The starting design is a nanobody (VHH) directed against a TetR/AcrR family transcriptional regulator from Alphaproteobacteria. All structures and binding effects described here are computed, not measured.

Target sequence: MARTIAKDHDAKRAHILKTAARVFAEEGFARASMNQLARACGISKANIYHYYDSKDALLFDILDSYLSELRDRICELPAAGIAAEARLRAIVLETLLAYEGMDHEHKIQTEGIPLLPEDRQRILRGYQRQMVAALGAALSGVAPQVFAGDPRKLRAATMSVFGMLNWFYMWNRSADRAAREEYADLVTALTLNGVRGL

Starting binder: QVQLQESGGGLVQPGGSLRLSCAASGSISDIRYMGWYRQAPGKQREPVAISLREGFGLYAEPVKGRFTISRDNAQNKVYLQMNSLKPEDTAVYYCWLKIRGRKPSSWGQGTQVTVSS

Folding the sequences together gives this model.
């Protein structure tokens, strides 16, 4: 009984988050209303307010759920005993696979984070910094001499890799798992061969 | 809260094969990673193979090409097929898992693998 009620609540919350991400991505955050969100979710206005006091709270939970999961997938990968090249490939692949089915969340994060209060922005950008640090560590491991004593070059290379990963949804919106695996191999190969030529 | 039960270890000749199995039970809701670590006498515990998901594994360099990890999410089991075994593979092999939510890693009790004539 208690587990079933909690599970139903979590499922409704997940449905609200998924639906709201779509509405925010398609309509824009400013144009969307809690009434529209309730109708899109197939629930009453009173019911949606049971879960979220405002659009801001809803937007934060969408982005917090999305970015914390990305951070966990990347940062919880084992590092010790695994070759840096294999770790780089794993980070690239896990990122692309985590993006599957998340195009709306991905789209709204860039425009949405600045709309939130500063303390909430700090939380969300913290997740992003952790992911950047993990990829940067993998790049340093692959080509330590290239990046030795040059943190600006390492950051630029790291952000360039994320640039390739973050842009993927814009030009391959129907990508399935196989396409994401293929692209992960391409990005990895470009990155490995590119950093070795620096 | 999480219980990990390994099986399949034993004594085998060089060049032989073993298949390790691990079943997870208890307070398991969302398993993120499962895998195998090993510890030889006098050495630190080291990763052997990590299953990121069904059909995708990471391997330590000494075992790449010889070991294959597989995972059954429906039964919460992970397997390690160990082929072309060498004496340096002799170790206690530990099942390992990570649950979502930044919880500590969970470990099995270990199973001995001995590769010897």

Numbering is sequential along each chain and follows no antibody scheme. The binder sits across two target helices and the loop between them. On the first helix, the binder's Arg32 and Tyr33 (CDR1) and Lys98, Arg100 and Arg102 (CDR3) face a largely acidic stretch containing Glu69, Asp72 and Glu76. Framework Pro47 and CDR2 Ile50 rest on the loop, while CDR2 residues Leu52, Arg53, Phe56 and Leu58 cover the second helix from Arg89 to Leu97. Each mutant is compared with the parent, the best design so far.

## Mutant 1: Y59K

Y59K probably leaves the binder holding the target less tightly. At this CDR2 position, tyrosine and lysine both only graze the target's Ile82. The binder's Arg102 loses its salt bridge to Asp72, which may contribute, but the local contacts do not explain the decline.

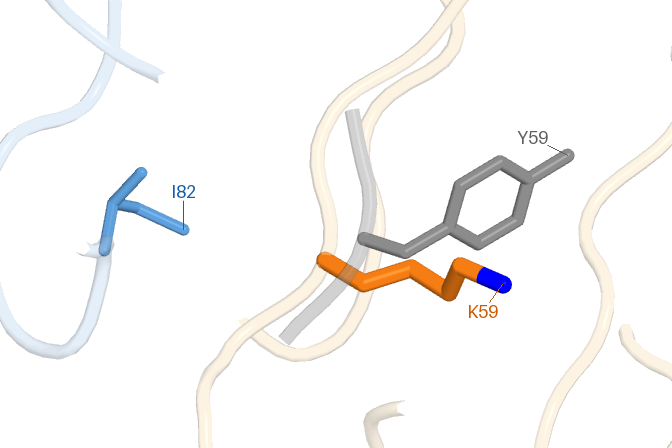
Y59K beside Ile82, with the old side chain in gray, the new one in orange and target residues in blue. Here and below, any dashes link polar atoms that lie close in one sampled model; the text goes by what most predictions agree on, which may be fewer bonds.

## Mutant 2: F56T

Predicted affinity after F56T is about unchanged. Phe56 packs against the target's Arg89 and Leu93, whereas the smaller threonine only brushes them. The binder's Tyr33 gains a hydrogen bond to Glu94, possibly offsetting the lost packing. The parent is retained.

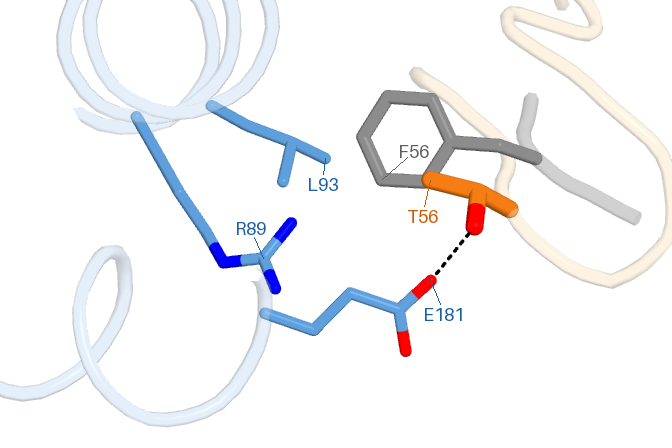
F56T with target residues Arg89, Leu93 and Glu181.

## Mutant 3: R32D, Y33D, L58T, R102L

In the R32D, Y33D, L58T and R102L mutant, predicted recognition is far poorer than in the parent. No reliable pose emerges. Two arginines that paired with target carboxylates are gone, and two aspartates enter a loop that faced Glu69 and Glu76. Charge repulsion is plausible, though no mutation is isolated.

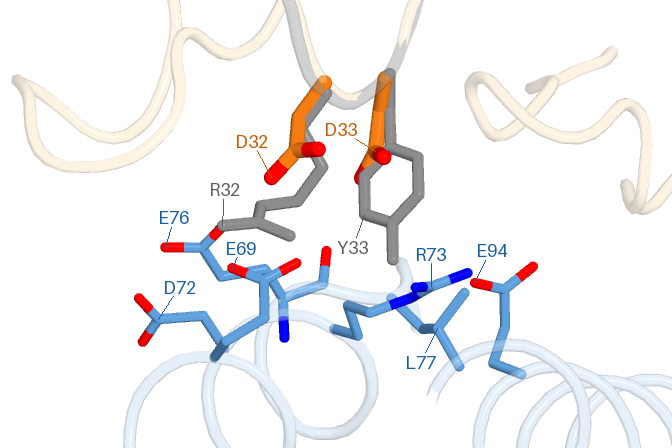
R32D and Y33D overlaid on the parent's pose, with target residues Glu69, Arg73 and Glu76.

## Mutant 4: Y33F, G55N, L58F, R102E

Together, Y33F, G55N, L58F and R102E are expected to weaken binding greatly. Phe33 still packs on the target's Glu76 and Leu77 but cannot hydrogen-bond to the Arg73 backbone. Glu102 gives up the salt bridge to Asp72, Phe58 adds contact with Ile82, and position 55 stays off the target. The charge reversal near an acidic surface is one possible cause.

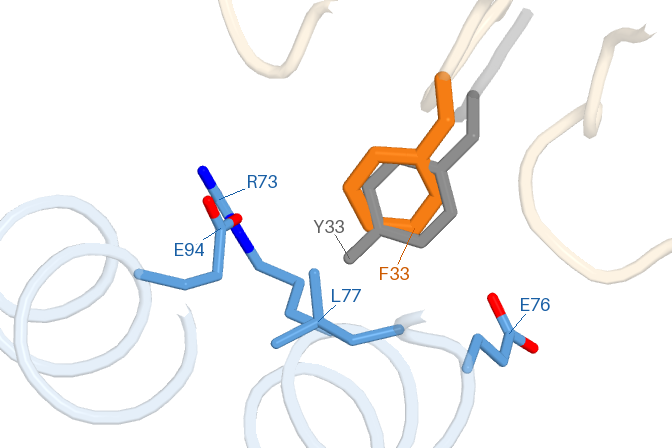
Y33F with target residues Arg73, Glu76 and Leu77.

## Mutant 5: L58F

Computed affinity after L58F alone is reduced. Leu58 packs on the target's Ala90, but the phenylalanine meets Ala86 instead and the pose shifts. The binder's Pro47, Leu52 and Phe56 each lose a contact, suggesting that the ring is too bulky for this spot.

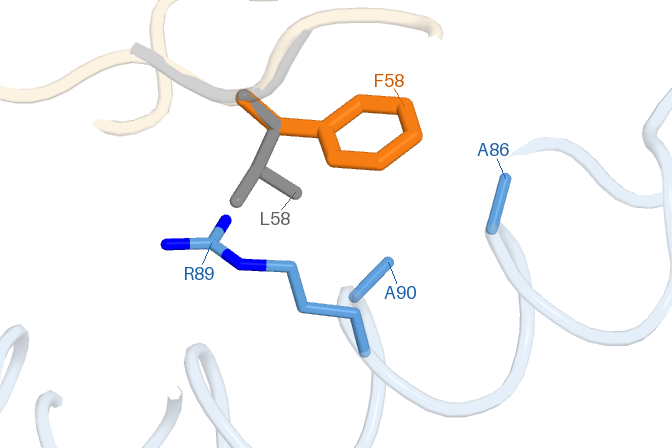
L58F with the parent overlaid on the mutant's pose, near target residues Ala86, Arg89 and Ala90.

## Mutant 6: L52E

In the L52E mutant, modelled recognition falls far below the parent's, with no dependable pose. Leu52 in CDR2 lies against the target's Leu77 and Glu94. A carboxylate here would be partly buried beside a hydrophobic residue and a like charge, which probably accounts for the loss.

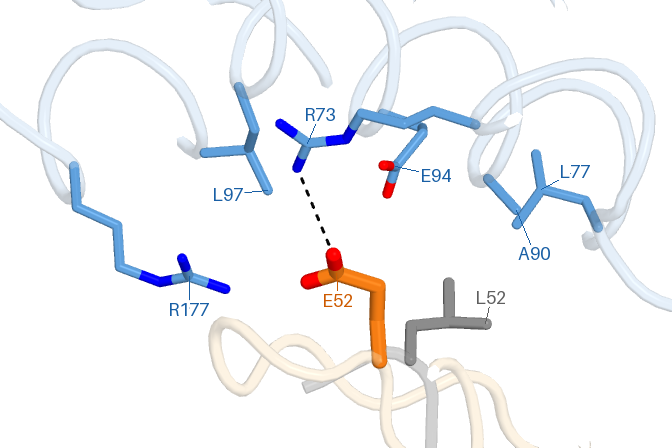
L52E with target residues Leu77, Ala90 and Glu94.

## Mutant 7: R32K, I50V, L52Y, R53K

R32K, I50V, L52Y and R53K probably leave the binder much more weakly bound. The complex cannot be placed with confidence. Charge is conserved, but lysine has less reach than arginine, valine offers less surface to the target's Pro78, and tyrosine may crowd Leu77. Their separate effects are unresolved.

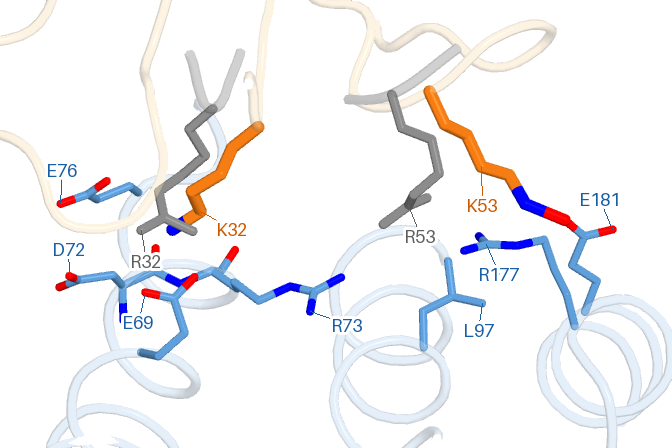
R53K and R32K with target residues Glu69, Glu76, Leu97 and Arg177.

## Mutant 8: Y33W

Predicted affinity after Y33W is improved. Tryptophan gives up the hydrogen bond to the target's Arg73 backbone and packs across Arg73, Glu76 and Leu77, so the broader ring appears to suit this surface. The binder's Lys98 takes over from Arg32 in the salt bridge to Glu76, and framework Glu61 gains a backbone-to-backbone hydrogen bond with the target's Gly81. This mutant becomes the parent.

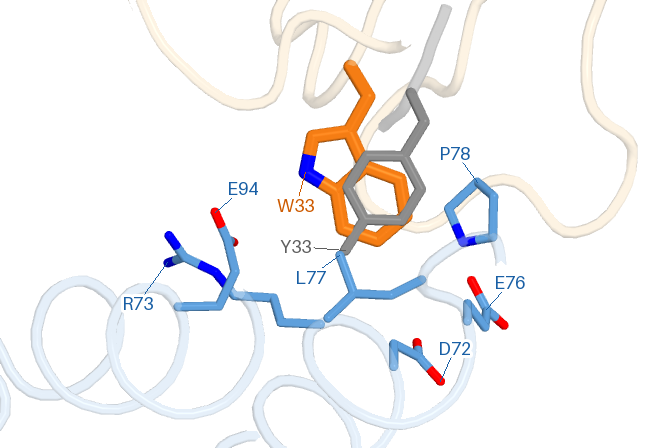
Y33W with target residues Arg73, Glu76 and Leu77.

## Mutant 9: R32E, L52H, R53Y, L58Y

With R32E, L52H, R53Y and L58Y, recognition is predicted to be far poorer than in the parent. No credible pose is found. The charge that paired with the target's Glu69 is reversed, and polar rings replace two leucines that packed around Leu77, Ile82 and Ala90. Either change could disrupt the fit.

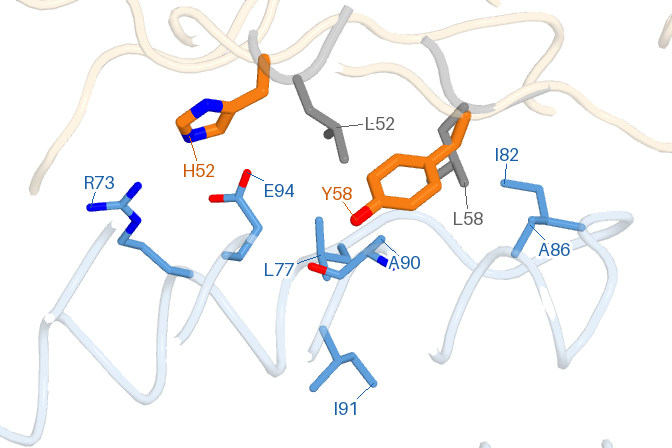
L58Y and L52H overlaid on the parent's pose, with target residues Leu77, Ile82, Ala86 and Ala90.

## Mutant 10: R32K

R32K on its own is expected to loosen binding sharply. Lys32 still lies against the target's Arg73, but its salt bridge goes to Glu76 instead of Glu69. Positive charge alone therefore seems insufficient, and the length and forked tip of arginine may be needed to engage Glu69.

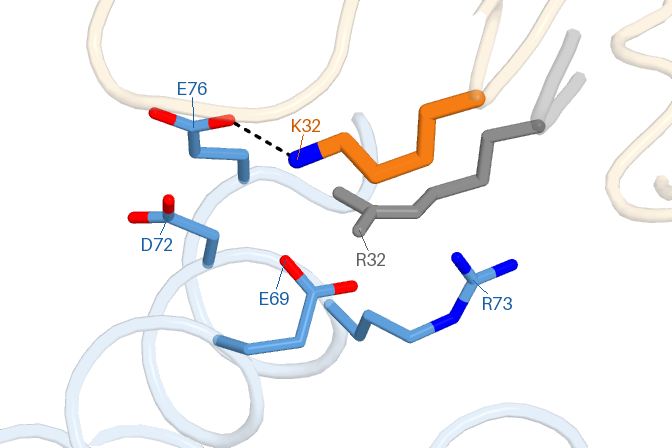
R32K with target residues Glu69, Arg73 and Glu76.

## Mutant 11: R100N

Modelled affinity after R100N is essentially the same. Arg100 in CDR3 forms a salt bridge with the target's Glu69, which asparagine scarcely reaches, while the binder's Trp96 gains packing on Pro78. This second bridge to Glu69 appears dispensable. The mutation is not carried forward.

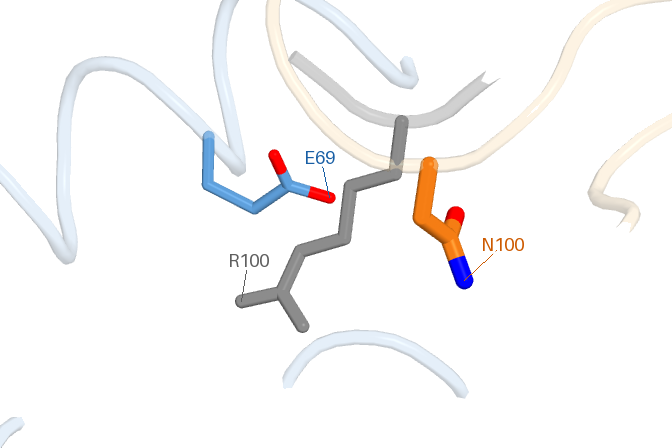
R100N with target residue Glu69.

## Mutant 12: R32K, L52R, R53Q, L58I

In the R32K, L52R, R53Q and L58I mutant, computed recognition is much poorer than in the parent, and the pose is undetermined. R32K was already costly alone. Placing a charged arginine where Leu52 packed on the target's Leu77 and Ala90 may add to the penalty.

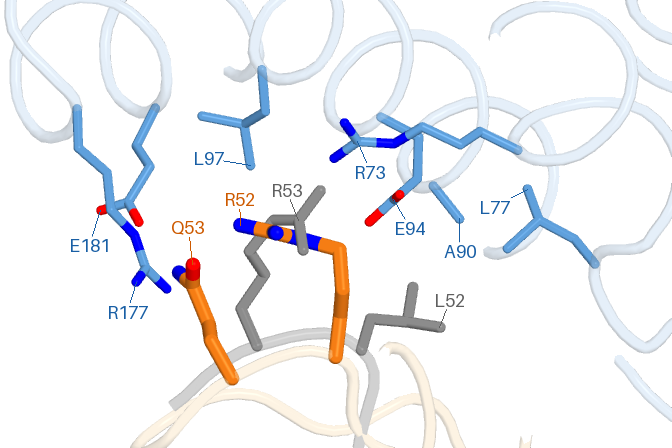
L52R and R53Q overlaid on the parent's pose, with target residues Leu77, Ala90, Glu94 and Arg177.

## Mutant 13: R32I, I50L, R53T, W96D

R32I, I50L, R53T and W96D probably leave the binder holding the target far less tightly. Ile32 packs on the target's Asp72 and Glu76 but cannot pair with Glu69. Leu50 adds contact with Ile82, the Thr53 backbone hydrogen-bonds to Glu94, and Asp96 makes no lasting contact. The pose shifts and Trp33 loses its packing on Arg73 and Glu76, losses that seem to outweigh the gains.

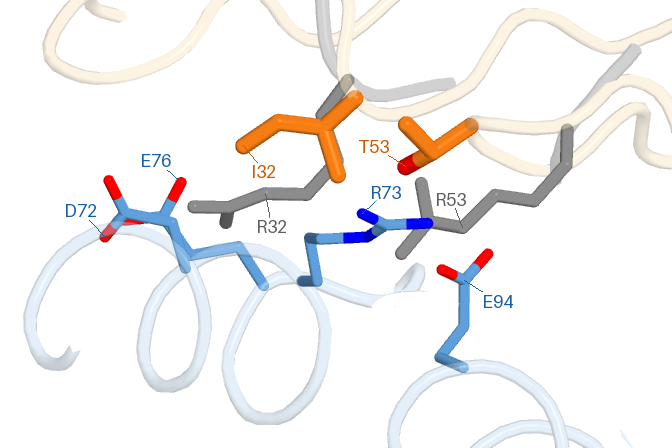
R53T and R32I with the parent overlaid on the mutant's pose, near target residues Asp72, Glu76 and Glu94.

## Mutant 14: E54Q

Predicted affinity after E54Q is roughly unchanged. Neither side chain at this CDR2 position touches the target consistently, which may be why removing the charge matters little. The parent is kept.

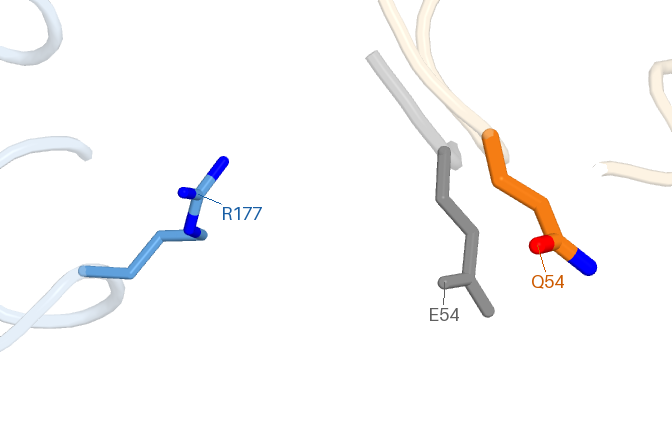
E54Q with target residue Arg177.

## Mutant 15: R32Q, W33H, L52V, K103G

For R32Q, W33H, L52V and K103G, modelled recognition is far below the parent's. Gln32 lacks the salt bridge to the target's Glu69, and the smaller His33 keeps only Leu77 of tryptophan's partners. Val52 still meets Leu77, while Gly103 loses a marginal contact with Glu76. The binder's Lys98 and Glu61 also lose their polar links, so the damage appears widespread.

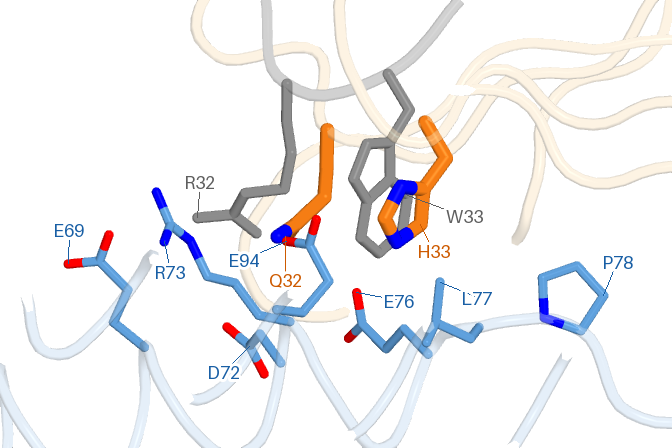
W33H and R32Q with target residues Glu69, Arg73, Glu76 and Leu77.

## Mutant 16: R53M, F56L, K98M, K103L

R53M, F56L, K98M and K103L are expected to weaken binding severely. No trustworthy pose results. Three positive charges disappear, including the one paired with the target's Glu76, and Phe56 no longer offers a ring to Arg89 and Leu93. A poorer charge match is plausible but is not tested separately.

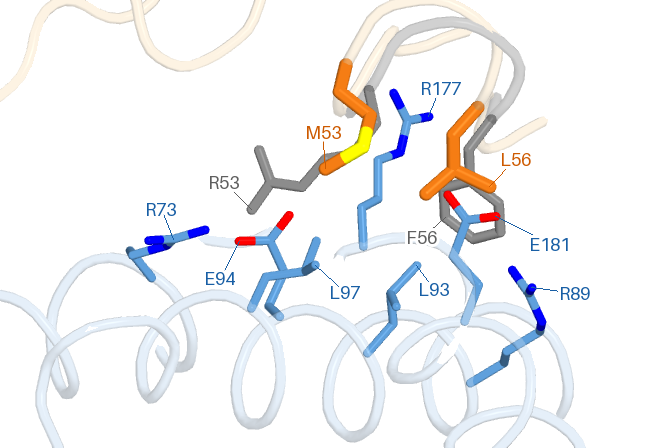
R53M and F56L with target residues Arg89, Leu93, Glu94 and Arg177.

## Mutant 17: D30G, F56Y, G57A, R100K

Computed affinity after D30G, F56Y, G57A and R100K is improved. Tyr56 keeps the packing on the target's Leu93 and adds a hydrogen bond to Arg89. Lys100 rests on Glu69 without a salt bridge, and positions 30 and 57 remain out of steady contact. The new hydrogen bond may help, as may removing an acidic residue from CDR1, but neither is isolated. All four mutations pass into the new parent.

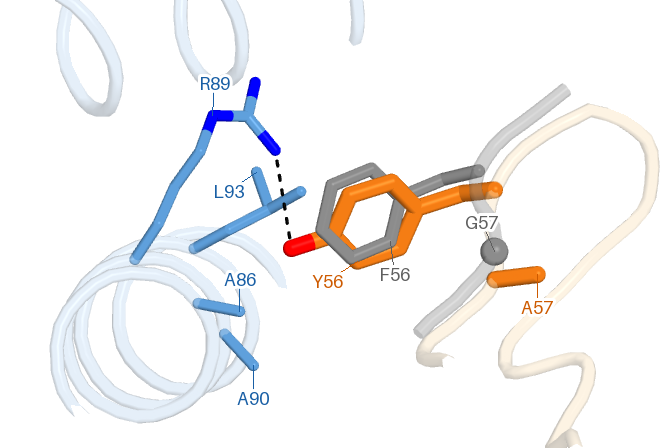
F56Y and G57A with target residues Arg89, Ala90 and Leu93.

## Mutant 18: R32W, I50L, Y56H, Y59F

In the R32W, I50L, Y56H and Y59F mutant, predicted recognition is far poorer than in the parent. Trp32 packs on the target's Glu69, Asp72 and Arg73 but forms no salt bridge, and His56 keeps Leu93 while losing the hydrogen bond to Arg89. Contacts at positions 50 and 59 change little, so the two lost polar interactions are the likelier causes.

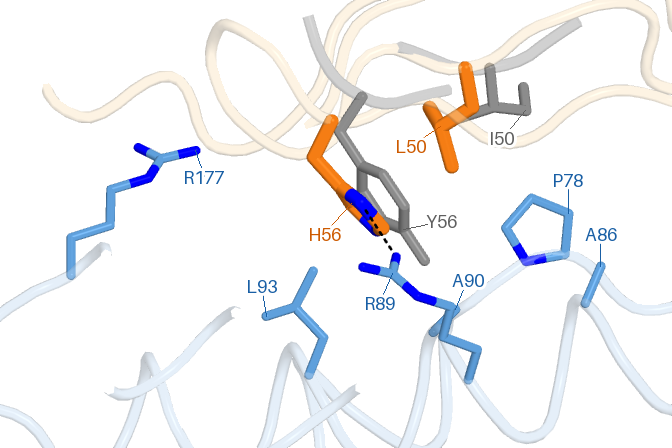
Y56H and I50L with target residues Pro78, Arg89 and Leu93.

## Final design

The best design is mutant 17, which carries D30G, Y33W, F56Y, G57A and R100K. It is predicted to bind far better than the starting design, with a confidently modelled interface.

Final binder: QVQLQESGGGLVQPGGSLRLSCAASGSISGIRWMGWYRQAPGKQREPVAISLREGYALYAEPVKGRFTISRDNAQNKVYLQMNSLKPEDTAVYYCWLKIKGRKPSSWGQGTQVTVSS

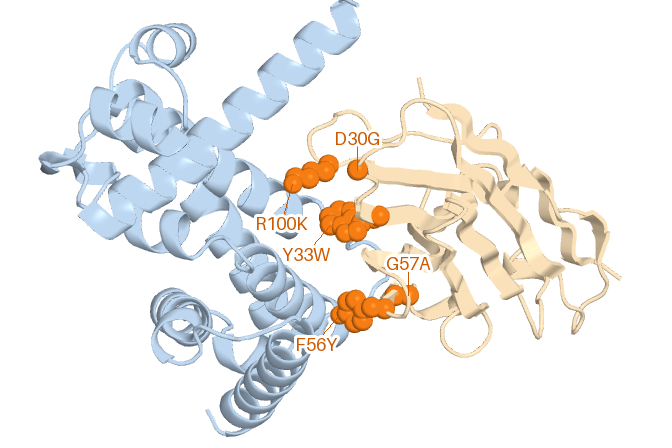
The final complex, with the target in pale blue, the binder in pale orange and the side chains that differ from the start as orange spheres.

On the target's acidic helix, the predictions favor arginine at binder position 32, paired with Glu69, and tryptophan at 33, spread across Arg73, Glu76 and Leu77. Lys98 and Lys103 supply further salt bridges to Glu76 and, for Lys103, Asp72, whereas position 100 needs no such bridge.

Along the target's loop and second helix, the favored surface is compact and hydrophobic: Pro47 and Ile50 on Pro78, Leu52 on Leu77, and Leu58 on Ile82, Ala86 and Ala90. Tyrosine at 56 fits between Arg89 and Leu93, although its own contribution is unproven. Arg53 pairs with Glu94 despite nearby target arginines and is never mutated alone.

The predictions argue against replacing Arg32, even with lysine, and against an acidic residue at 52, phenylalanine at 58 or lysine at 59. Less directly, they discourage stripping positive charge from the loops that face the acidic helix.